# A nanobody against a Haloferax TIM barrel protein

The target was a xylose isomerase-like TIM barrel domain-containing protein from Haloferax sp. Atlit-12N, and the sequence used may represent one domain of it.

Target sequence: MDTVVLPYLDAAHFDSAEAVTETAALVESVAVPLKDAGFDFCYHNHDHELTSVSGEYETALDLLAAELETVDLELDVGWVQAAGHDPVTFLERHADHIDLVHAKDIVTATRTPVEAGTGDVDFKAIEVAVRDAGCSWAIYEHDSPSDPLDSLSHGAGFLSAWKKR

Starting nanobody: QVQLVESGGGLVQAGGSLRLSCAASGYISSLLTMGWYRQAPGKERELVAGIIILFGFTYYADSVKGRFTISRDNAKNTVYLQMNSLKPEDTAVYYCAATRYRRPDDYYWGQGTQVTVSS

Modelled complex:
């Protein structure tokens, strides 16, 4: 089954609990014709969704994950960490709603995407959490590929070394 | 009530190009998606390309990625499908389709336009 990824929604969609609830409903409505056509549908986060909202959830992304029904997250752990949140804890809270983990590396202080293994992301902790959650993951080399494909690299040597364990 | 009017189909040699148009009219303020489906003889209707109206994002079947481009003229409520590098396998009736926000499982369909690609 092919997956369509919604790669970004601007901050207005996450400015309040009401905005998040409306966003979840719209995204779920879009999923209907896509699933009818044979696609899965996922939302890919950046850092701005980790903003605080009023209510019982720590961030807008937490609330979105809780309100989505058929749409999964494609979780970018680098952006979660850049926003000041622990991606392992986030993954554990929302494992049932995460289809794929993007293991992009980032220098947290500057919010700068970097080559895997050269930044601040704890890939060993991410690998354990991904395995425990039963979801898929892939490591991207950079945030701005020259290839128009949004497909994940499963053959990266870094990821392969981790999978041997 | 949404009406969809297609144009631009025809006969073309393999490797050629066609541009399909779909003009939407009627109650268009609640449109959720617009796009193109196709049906070849003896096959089920399949998605070709779509646009999520509110979010402005496009999506494609794998078989047409890199060859077909969907676009929208917001001022005219018209969706286009630019079909390049056409292959005989692209021969089908192409249907414009739309959905609305509150009933996303209710499809509005155009009448269809024939695209025939000769080898």
């Amino acid at each position: 089954m092919d997956t369509v990824v919604l790669p970004y929604l601007d901050a207005a969609h996450f400015d309040s609990a009401e905005a998040v609830t409306e966003t979840a409903a719209l995204v779920e409505s879009v999923a209907v014709p896509l699933k009818d056509a044979g696609f899965d549908f996922c939302y890919h986060n950046h850092d701005h969704e980790l903003t605080s909202v009023s209510g019982e959830y720590e961030t807008a992304l937490d609330l979105l994950a809780a309100e989505l029904e058929t749409v999964d997250l494609e979780l970018d752990v680098g952006w979660v960490q850049a926003a000041g949140h622990d991606p392992v804890t986030f993954l554990e809270r929302h494992a049932d709603h995460i289809d794929l983990v993007h293991a992009k590396d980032i220098v947290t202080a500057t919010r700068t995407p970097v080559e895997a293994g050269t930044g601040d992301v704890d890939f060993k902790a991410i690998e354990v959490a991904v395995r425990d959650a039963g979801c898929s993951w892939a490591i991207y080399e950079h945030d701005s590929p020259s290839d128009p494909l949004d497909s994940l690299s499963h053959g990266a040597g870094f990821l392969s070394a981790w999978k041997k364990r | 009530q949404v009406q969809l009017v297609e144009s631009g189909g025809g006969l073309v040699q393999a490797g050629g190009s066609l541009r399909l148009s779909c003009a939407a009219s009627g109650y268009i303020s609640s449109l959720l998606t617009m796009g193109w489906y196709r049906q070849a003889p003896g096959k089920e209707r399949e998605l070709v390309a779509g646009i999520i109206i509110l979010f402005g994002f496009t999506y494609y079947a794998d078989s047409v990625k890199g060859r077909f481009t969907i676009s929208r003229d917001n001022a005219k409520n018209t969706v286009y499908l630019q079909m390049n590098s056409l292959k005989p396998e692209d021969t089908a009736v192409y249907y414009c389709a739309a959905t609305r926000y509150r009933r996303p499982d209710d499809y509005y369909w155009g009448q269809g336009t024939q695209v025939t690609v000769s080898s």

The site was a largely hydrophobic surface, formed by a helical stretch of the target from T21 to A37, strand residues V4 and L6, and loop residues L9 and F39. The starting nanobody met it with all three complementarity-determining regions (CDRs) and some framework. Numbering is sequential along each chain and follows no antibody scheme.

All structures and binding outcomes described here were computed, and none was measured in an assay. Each design added mutations to the best nanobody so far, the parent, and was compared with it.

Design 1. L54I + Y101N + R102Y + D105P was expected to be a stronger binder than the starting nanobody and became the parent. In CDR2, I54 kept the contact with target L26 and added target V30. In CDR3, N101 replaced a tyrosine's packing against target L26 and S29 with a hydrogen bond to that serine. P105 settled against target V32, which the aspartate had only grazed, while position 102 remained free of steady contact. Proline plausibly suited a nonpolar neighbor better than a carboxylate did, but no mutation could be credited alone.

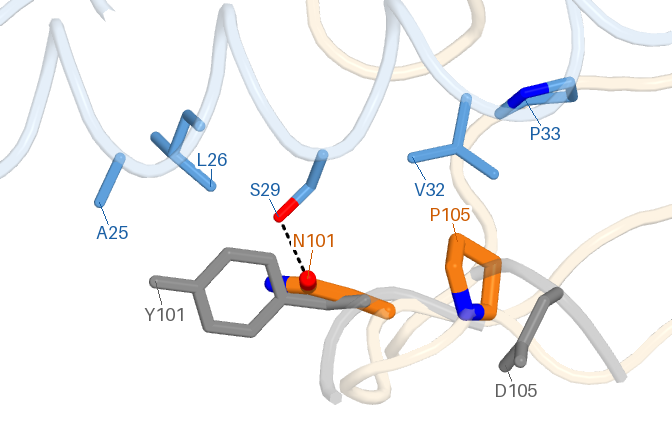
Y101N and D105P near target L26, S29 and V32, with old side chains gray, new ones orange and target residues blue. These views use one predicted model apiece and draw its polar contacts as dashes; the text goes by what most predictions agree on, which may be fewer bonds.

Design 2. F55Y + Y59E + T99L was expected to bind much more weakly, and no reliable complex emerged. In the parent's CDR2, F55 lay among target L6, L9, H13, L26, V27 and V30, and Y59 covered target V4, L34 and F39. In CDR3, T99 touched target P33. Bringing a hydroxyl and a carboxylate into these mostly nonpolar surroundings may have been costly, since polar groups give up water on burial.

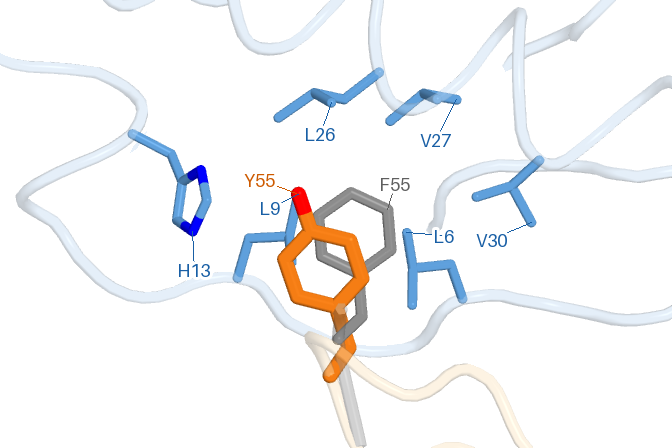
F55Y near target L6, L9, L26 and V30, overlaid on the parent's pose.

Design 3. L32Y + Y59I + T99Y also gave a much weaker expected binder, which could not be placed with confidence. Bulky rings replaced CDR1 residue L32, beside target S29, and T99, beside target P33, and may have crowded the helix. Isoleucine kept position 59 hydrophobic but lacked the broad ring that had spanned target V4, L34 and F39.

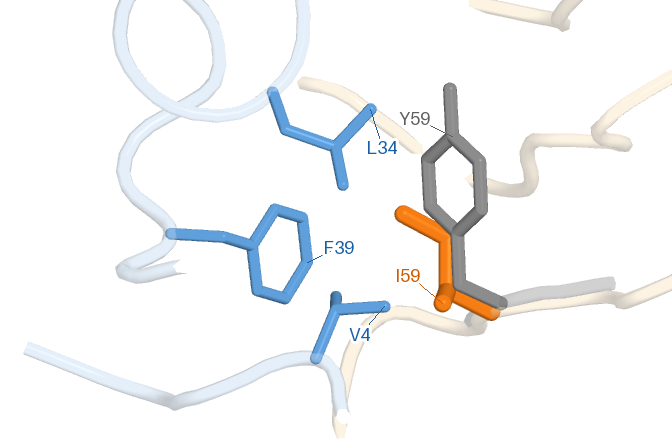
Y59I near target V4, L34 and F39, overlaid on the parent's pose.

Design 4. With I54R + R103V + Y107K, expected binding was far weaker and the pose was uncertain. Arginine brought charge to a position facing target L26 and V30. Lysine removed the CDR3 tyrosine that lay against target P33 and D36 and hydrogen-bonded to the aspartate. Either seemed a likelier cause than losing R103, which had only brushed target A25 and S29.

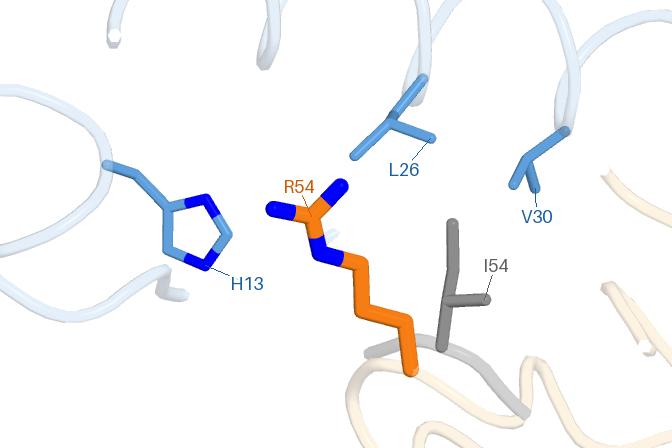
I54R near target H13, L26 and V30, overlaid on the parent's pose.

Design 5. L32V + G56S + T99I + N101P was expected to be a weaker binder. P101 rested against target S29 and V32 but could not donate the asparagine's hydrogen bond. The shorter valine at 32 only skimmed the helix, I99 stayed on target P33, and S56 made no steady contact. Binder I52, I54 and F55 each lost some hydrophobic packing, which a new salt bridge from binder R103 to target E69 apparently did not offset.

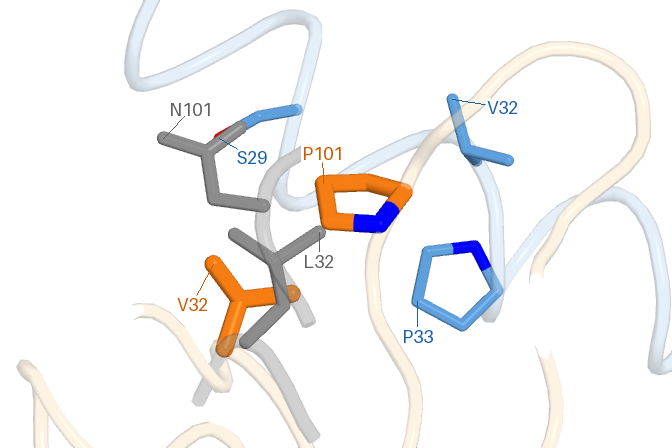
N101P and L32V near target S29, V32 and P33, with the parent overlaid on the new pose.

Design 6. I54L + F55M + P105T was expected to bind far more weakly, in a shifted pose. M55 reached only target L6 and P7, leaving most of the patch the phenyl ring had covered, and L54 moved from target L26 and V30 to target L9. T105 traded packing against target V32 for a hydrogen bond to target S29. The lost hydrophobic cover was a plausible cause.

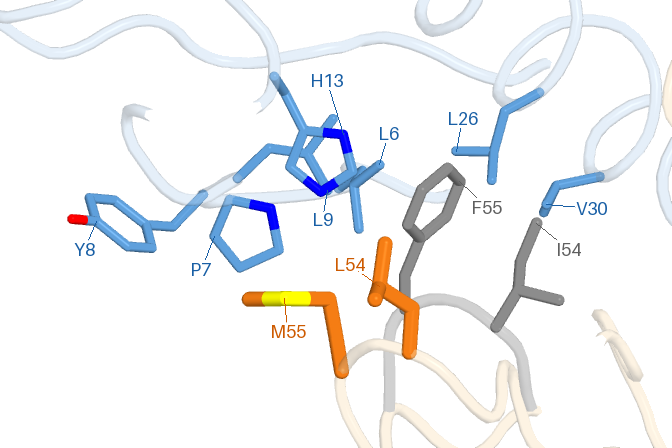
F55M and I54L near target L6, P7, L9, L26 and V30.

Design 7. T33I + Y59Q + N101H produced a much weaker expected binder with no dependable pose. Glutamine put a polar amide where the tyrosine ring had met target V4, L34 and F39. Isoleucine enlarged a CDR1 residue at the edge of target P33 and L34, and histidine altered the hydrogen-bond partner of target S29. Any of these could have contributed.

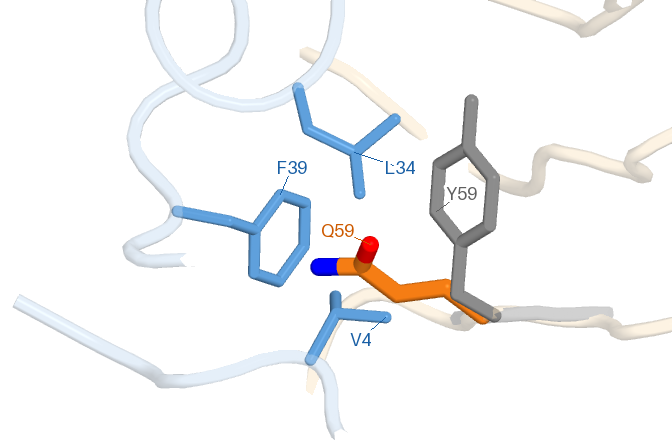
Y59Q near target V4, L34 and F39, overlaid on the parent's pose.

Design 8. For I52A + F55I + F57N + Y59I, the expectation was far weaker binding, and no convincing complex formed. I52 had contacted target V30 and F41, and F57 had lain against target L6 and P7. Shortening the first while removing the rings at 55, 57 and 59 probably stripped away much of the hydrophobic face of CDR2.

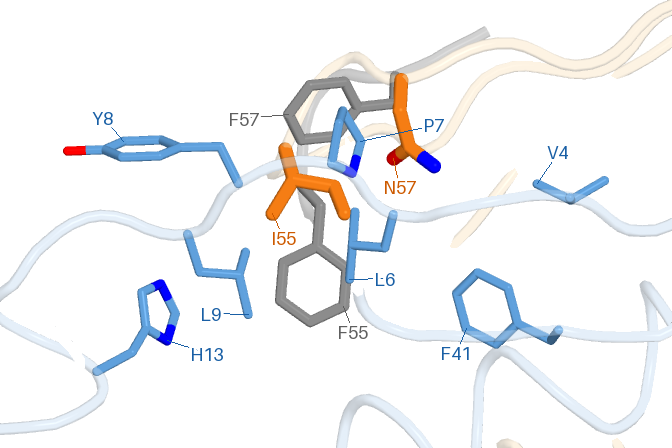
F55I and F57N near target L6, P7 and L9, overlaid on the parent's pose.

Design 9. I52L + I54V + R103Y was expected to be a weaker binder. L52 retained target V30 and F41, but the smaller V54 held only target L26, losing target V30, and Y103 found no steady partner. The hydrogen bond from binder N101 to target S29 also disappeared. New contacts between framework D62 and target D2 seemingly did not make up for the looser fit along the helix.

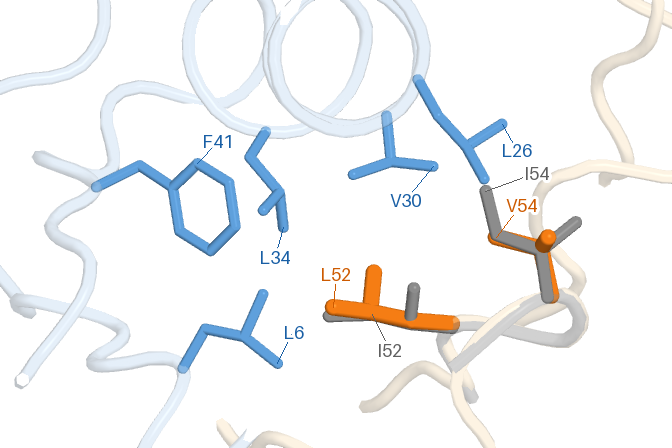
I52L and I54V near target L26, V30 and F41.

Design 10. L32Q + P105H + Y107R shifted expected binding toward the weaker side. R107 formed a salt bridge with target D36, and Q32 touched target L26 as well as S29, but H105 barely reached target V32. The pose moved, and binder L47, I52 and I54 lost contact with target F39, F41 and V30, respectively. The charge pair, perhaps worth little near solvent, did not appear to compensate.

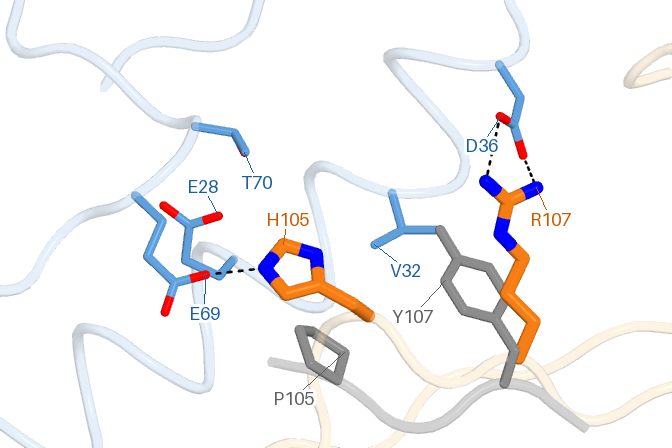
Y107R and P105H near target E28, V32 and D36, with the parent overlaid on the new pose.

Design 11. T33I + I52K + P105N was expected to be a much weaker binder, and its position on the target was unresolved. Lysine introduced charge where I52 had met target V30 and F41, a likely penalty. The design also enlarged residue 33 and replaced the proline against target V32 with a polar side chain.

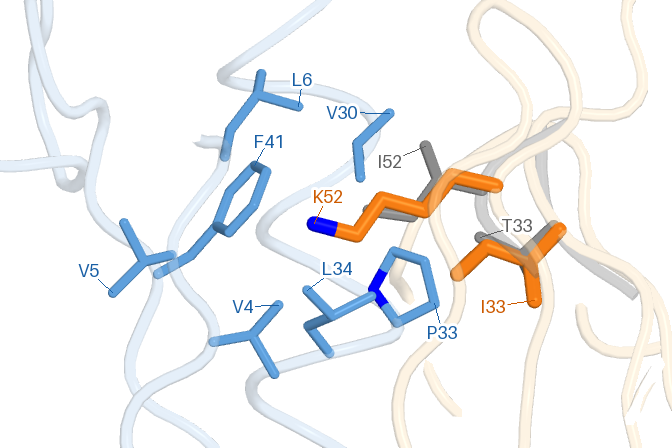
I52K and T33I near target V30, P33, L34 and F41, overlaid on the parent's pose.

Design 12. L31I + M34I + I54L left the nanobody a far weaker expected binder. CDR1 positions 31 and 34 had no steady target contact before or after. L54 kept target L26 but lost target V30, and binder Y107 lost its packing against target D36. These small differences did not explain so large a drop.

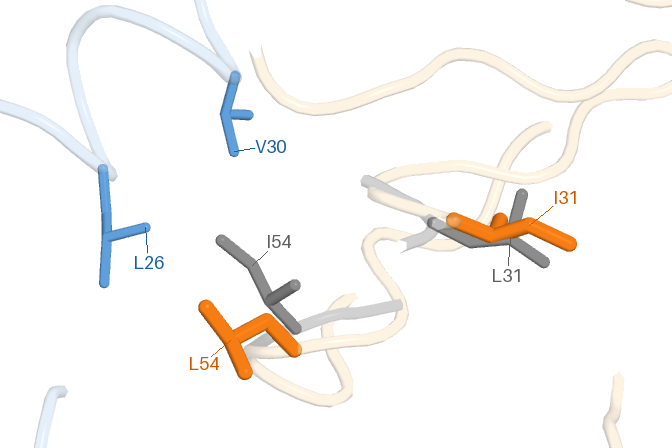
I54L and L31I, with target L26 and V30.

Design 13. I54Y + T99R + N101Q was expected to bind much more weakly and yielded no trustworthy pose. All three side chains grew: at 54 beside target L26 and V30, at 99 beside target P33, and at 101, where the hydrogen bond to target S29 had formed. The added bulk and charge may have prevented a close approach to the helix.

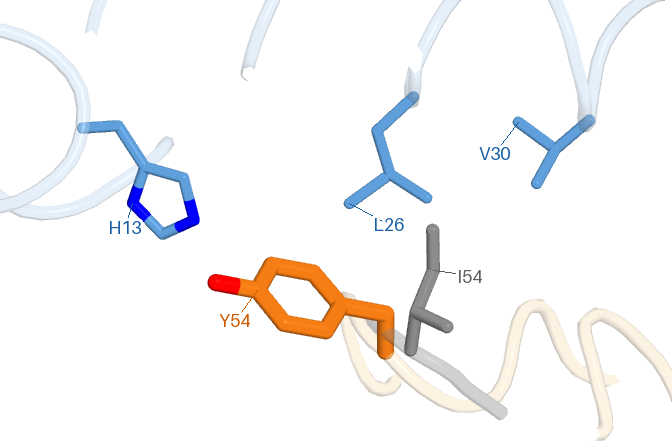
I54Y near target H13, L26 and V30.

Design 14. L32V + I54M + R100V was expected to be a stronger binder and became the parent. In a shifted pose, the binder's V32 contacted target L26, S29 and V30, where leucine had met only the serine. V100 in CDR3 made a backbone hydrogen bond to target S29, whereas arginine had made no steady contact, and framework Y37 gained a hydrogen bond to target D36. M54 touched target L9, H13 and L26 only lightly, and some CDR2 packing was lost. Closer seating against the helix may have driven the gain, though L32V had also appeared in design 5, so its value probably depended on context.

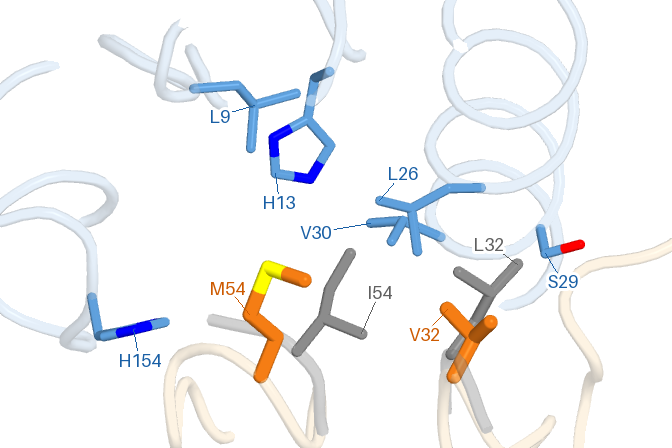
L32V and I54M near target L26, S29 and V30, with the preceding parent overlaid on the new pose.

Design 15. T33S + T99V + D106E gave a stronger expected binder and was carried forward. S33 kept the contact with target P33. T99 had hydrogen-bonded to the backbone of target S29 and touched target V32, whereas V99, similar in size but nonpolar, lay against target P33. Position 106 had no steady contact either way. Binder M54 and N101 gained packing against target L26, and Y59 against target F39, while binder Y37 let go of target D36. Better nonpolar fit may have outweighed the lost hydrogen bonds.

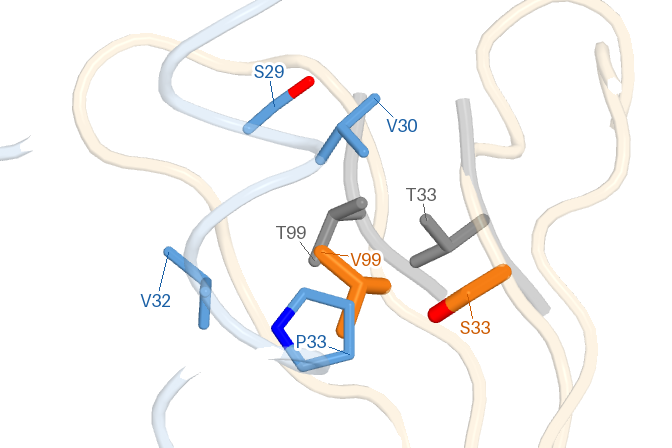
T99V and T33S near target S29, V30, V32 and P33.

Design 16. Y59R + N101R + Y107F was expected to be a far weaker binder, with no credible pose. Arginines replaced Y59, which now covered target L34, A37 and F39, and N101, which lay against target L26 and S29. Neither patch offered an acidic partner. Phenylalanine kept the ring at 107 but lacked the hydroxyl for bonding to target D36.

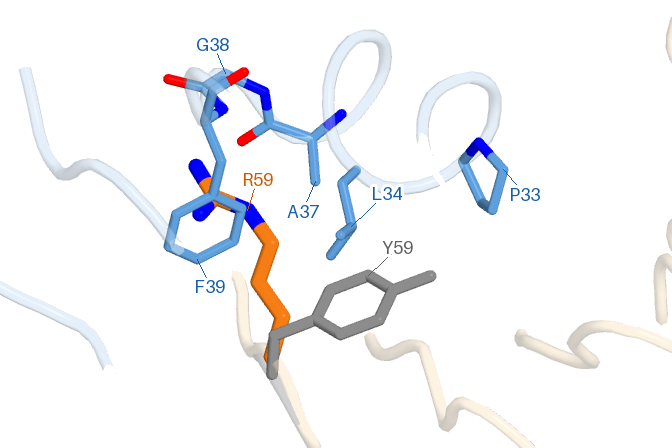
Y59R near target L34, A37 and F39, overlaid on the parent's pose.

Design 17. With F55Y + N101K + P105F + Y107L, weaker binding was expected. The pose shifted, and Y55 met target L9, H13 and L26 instead of target L6, so a tyrosine could be accommodated here. F105 retained target S29 and V32, but K101 scarcely reached the serine, and L107 moved to target P33 without the hydrogen bond to target D36. Binder residues 32 and 33 also lost their former helix contacts, which may have added to the decline.

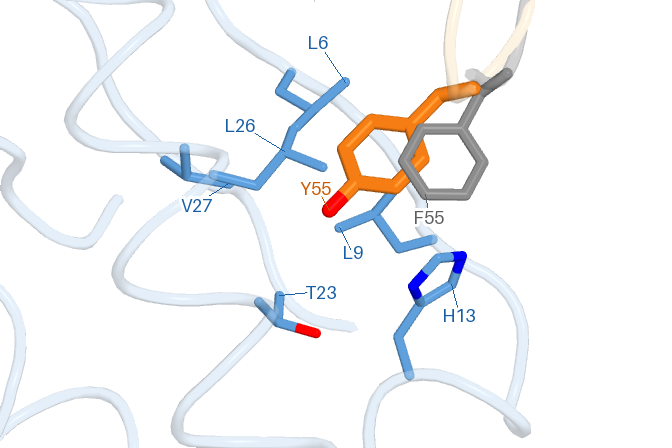
F55Y near target L6, L9, H13 and L26, with the parent overlaid on the new pose.

Design 18. V32A + F57I + P105A was expected to bind much more weakly. A32 lost target S29 and only grazed target V30, while A105 kept just a faint contact with target V32. I57 touched target L6 instead of target V4 and L34 as the pose moved. Trimming these side chains probably left gaps that a new salt bridge from framework K65 to target D2 could not repay.

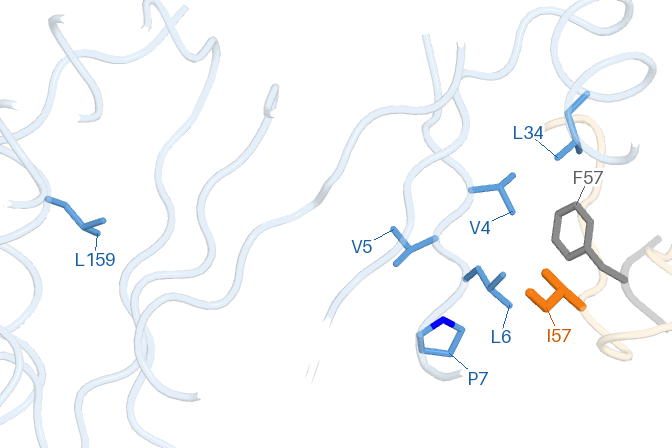
F57I near target V4, L6 and L34.

The best nanobody overall was design 15, which combined the mutations of designs 1, 14 and 15. It had a confidently modelled interface and was expected to be a much stronger binder than the starting sequence.

Final nanobody: QVQLVESGGGLVQAGGSLRLSCAASGYISSLVSMGWYRQAPGKERELVAGIIIMFGFTYYADSVKGRFTISRDNAKNTVYLQMNSLKPEDTAVYYCAAVVNYRPPEYYWGQGTQVTVSS

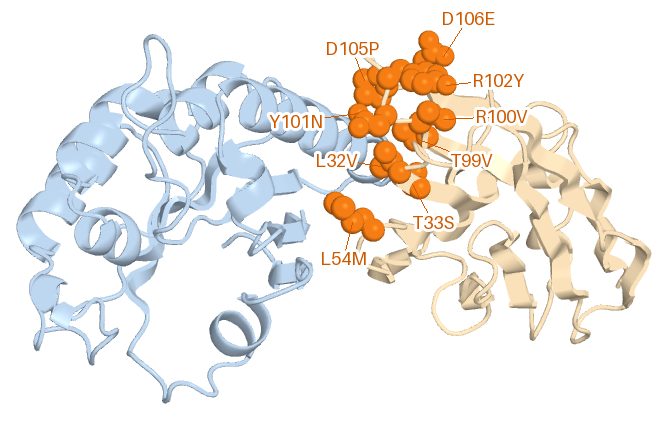
The whole final complex, with the target pale blue, the binder pale orange and side chains differing from the start as orange spheres.

The predictions favored a broad hydrophobic face in CDR2. Its aromatic residues were F55 against target L6, F57 against target V4 and L34, and Y59 against target L34, A37 and F39. Beside them, aliphatic I52 met target V30 and L34, and M54 met target L26. Along the helix, compact side chains were favored: binder V32 at target S29 and V30, S33 and V99 at target P33, N101 at target L26 and S29, and P105 at target S29 and V32. At the margins, binder Y107 hydrogen-bonded to target D36, and R103 to the backbone of target T21.

Because mutations always came in groups, these preferences remained inferences. The predictions disfavored designs that placed charge at binder positions 52, 54, 59, 99 or 101, removed the CDR2 rings, enlarged residues 33 or 99, trimmed 32 and 105 to alanine, or replaced Y107. They favored close nonpolar packing over new salt bridges at the edge of the site.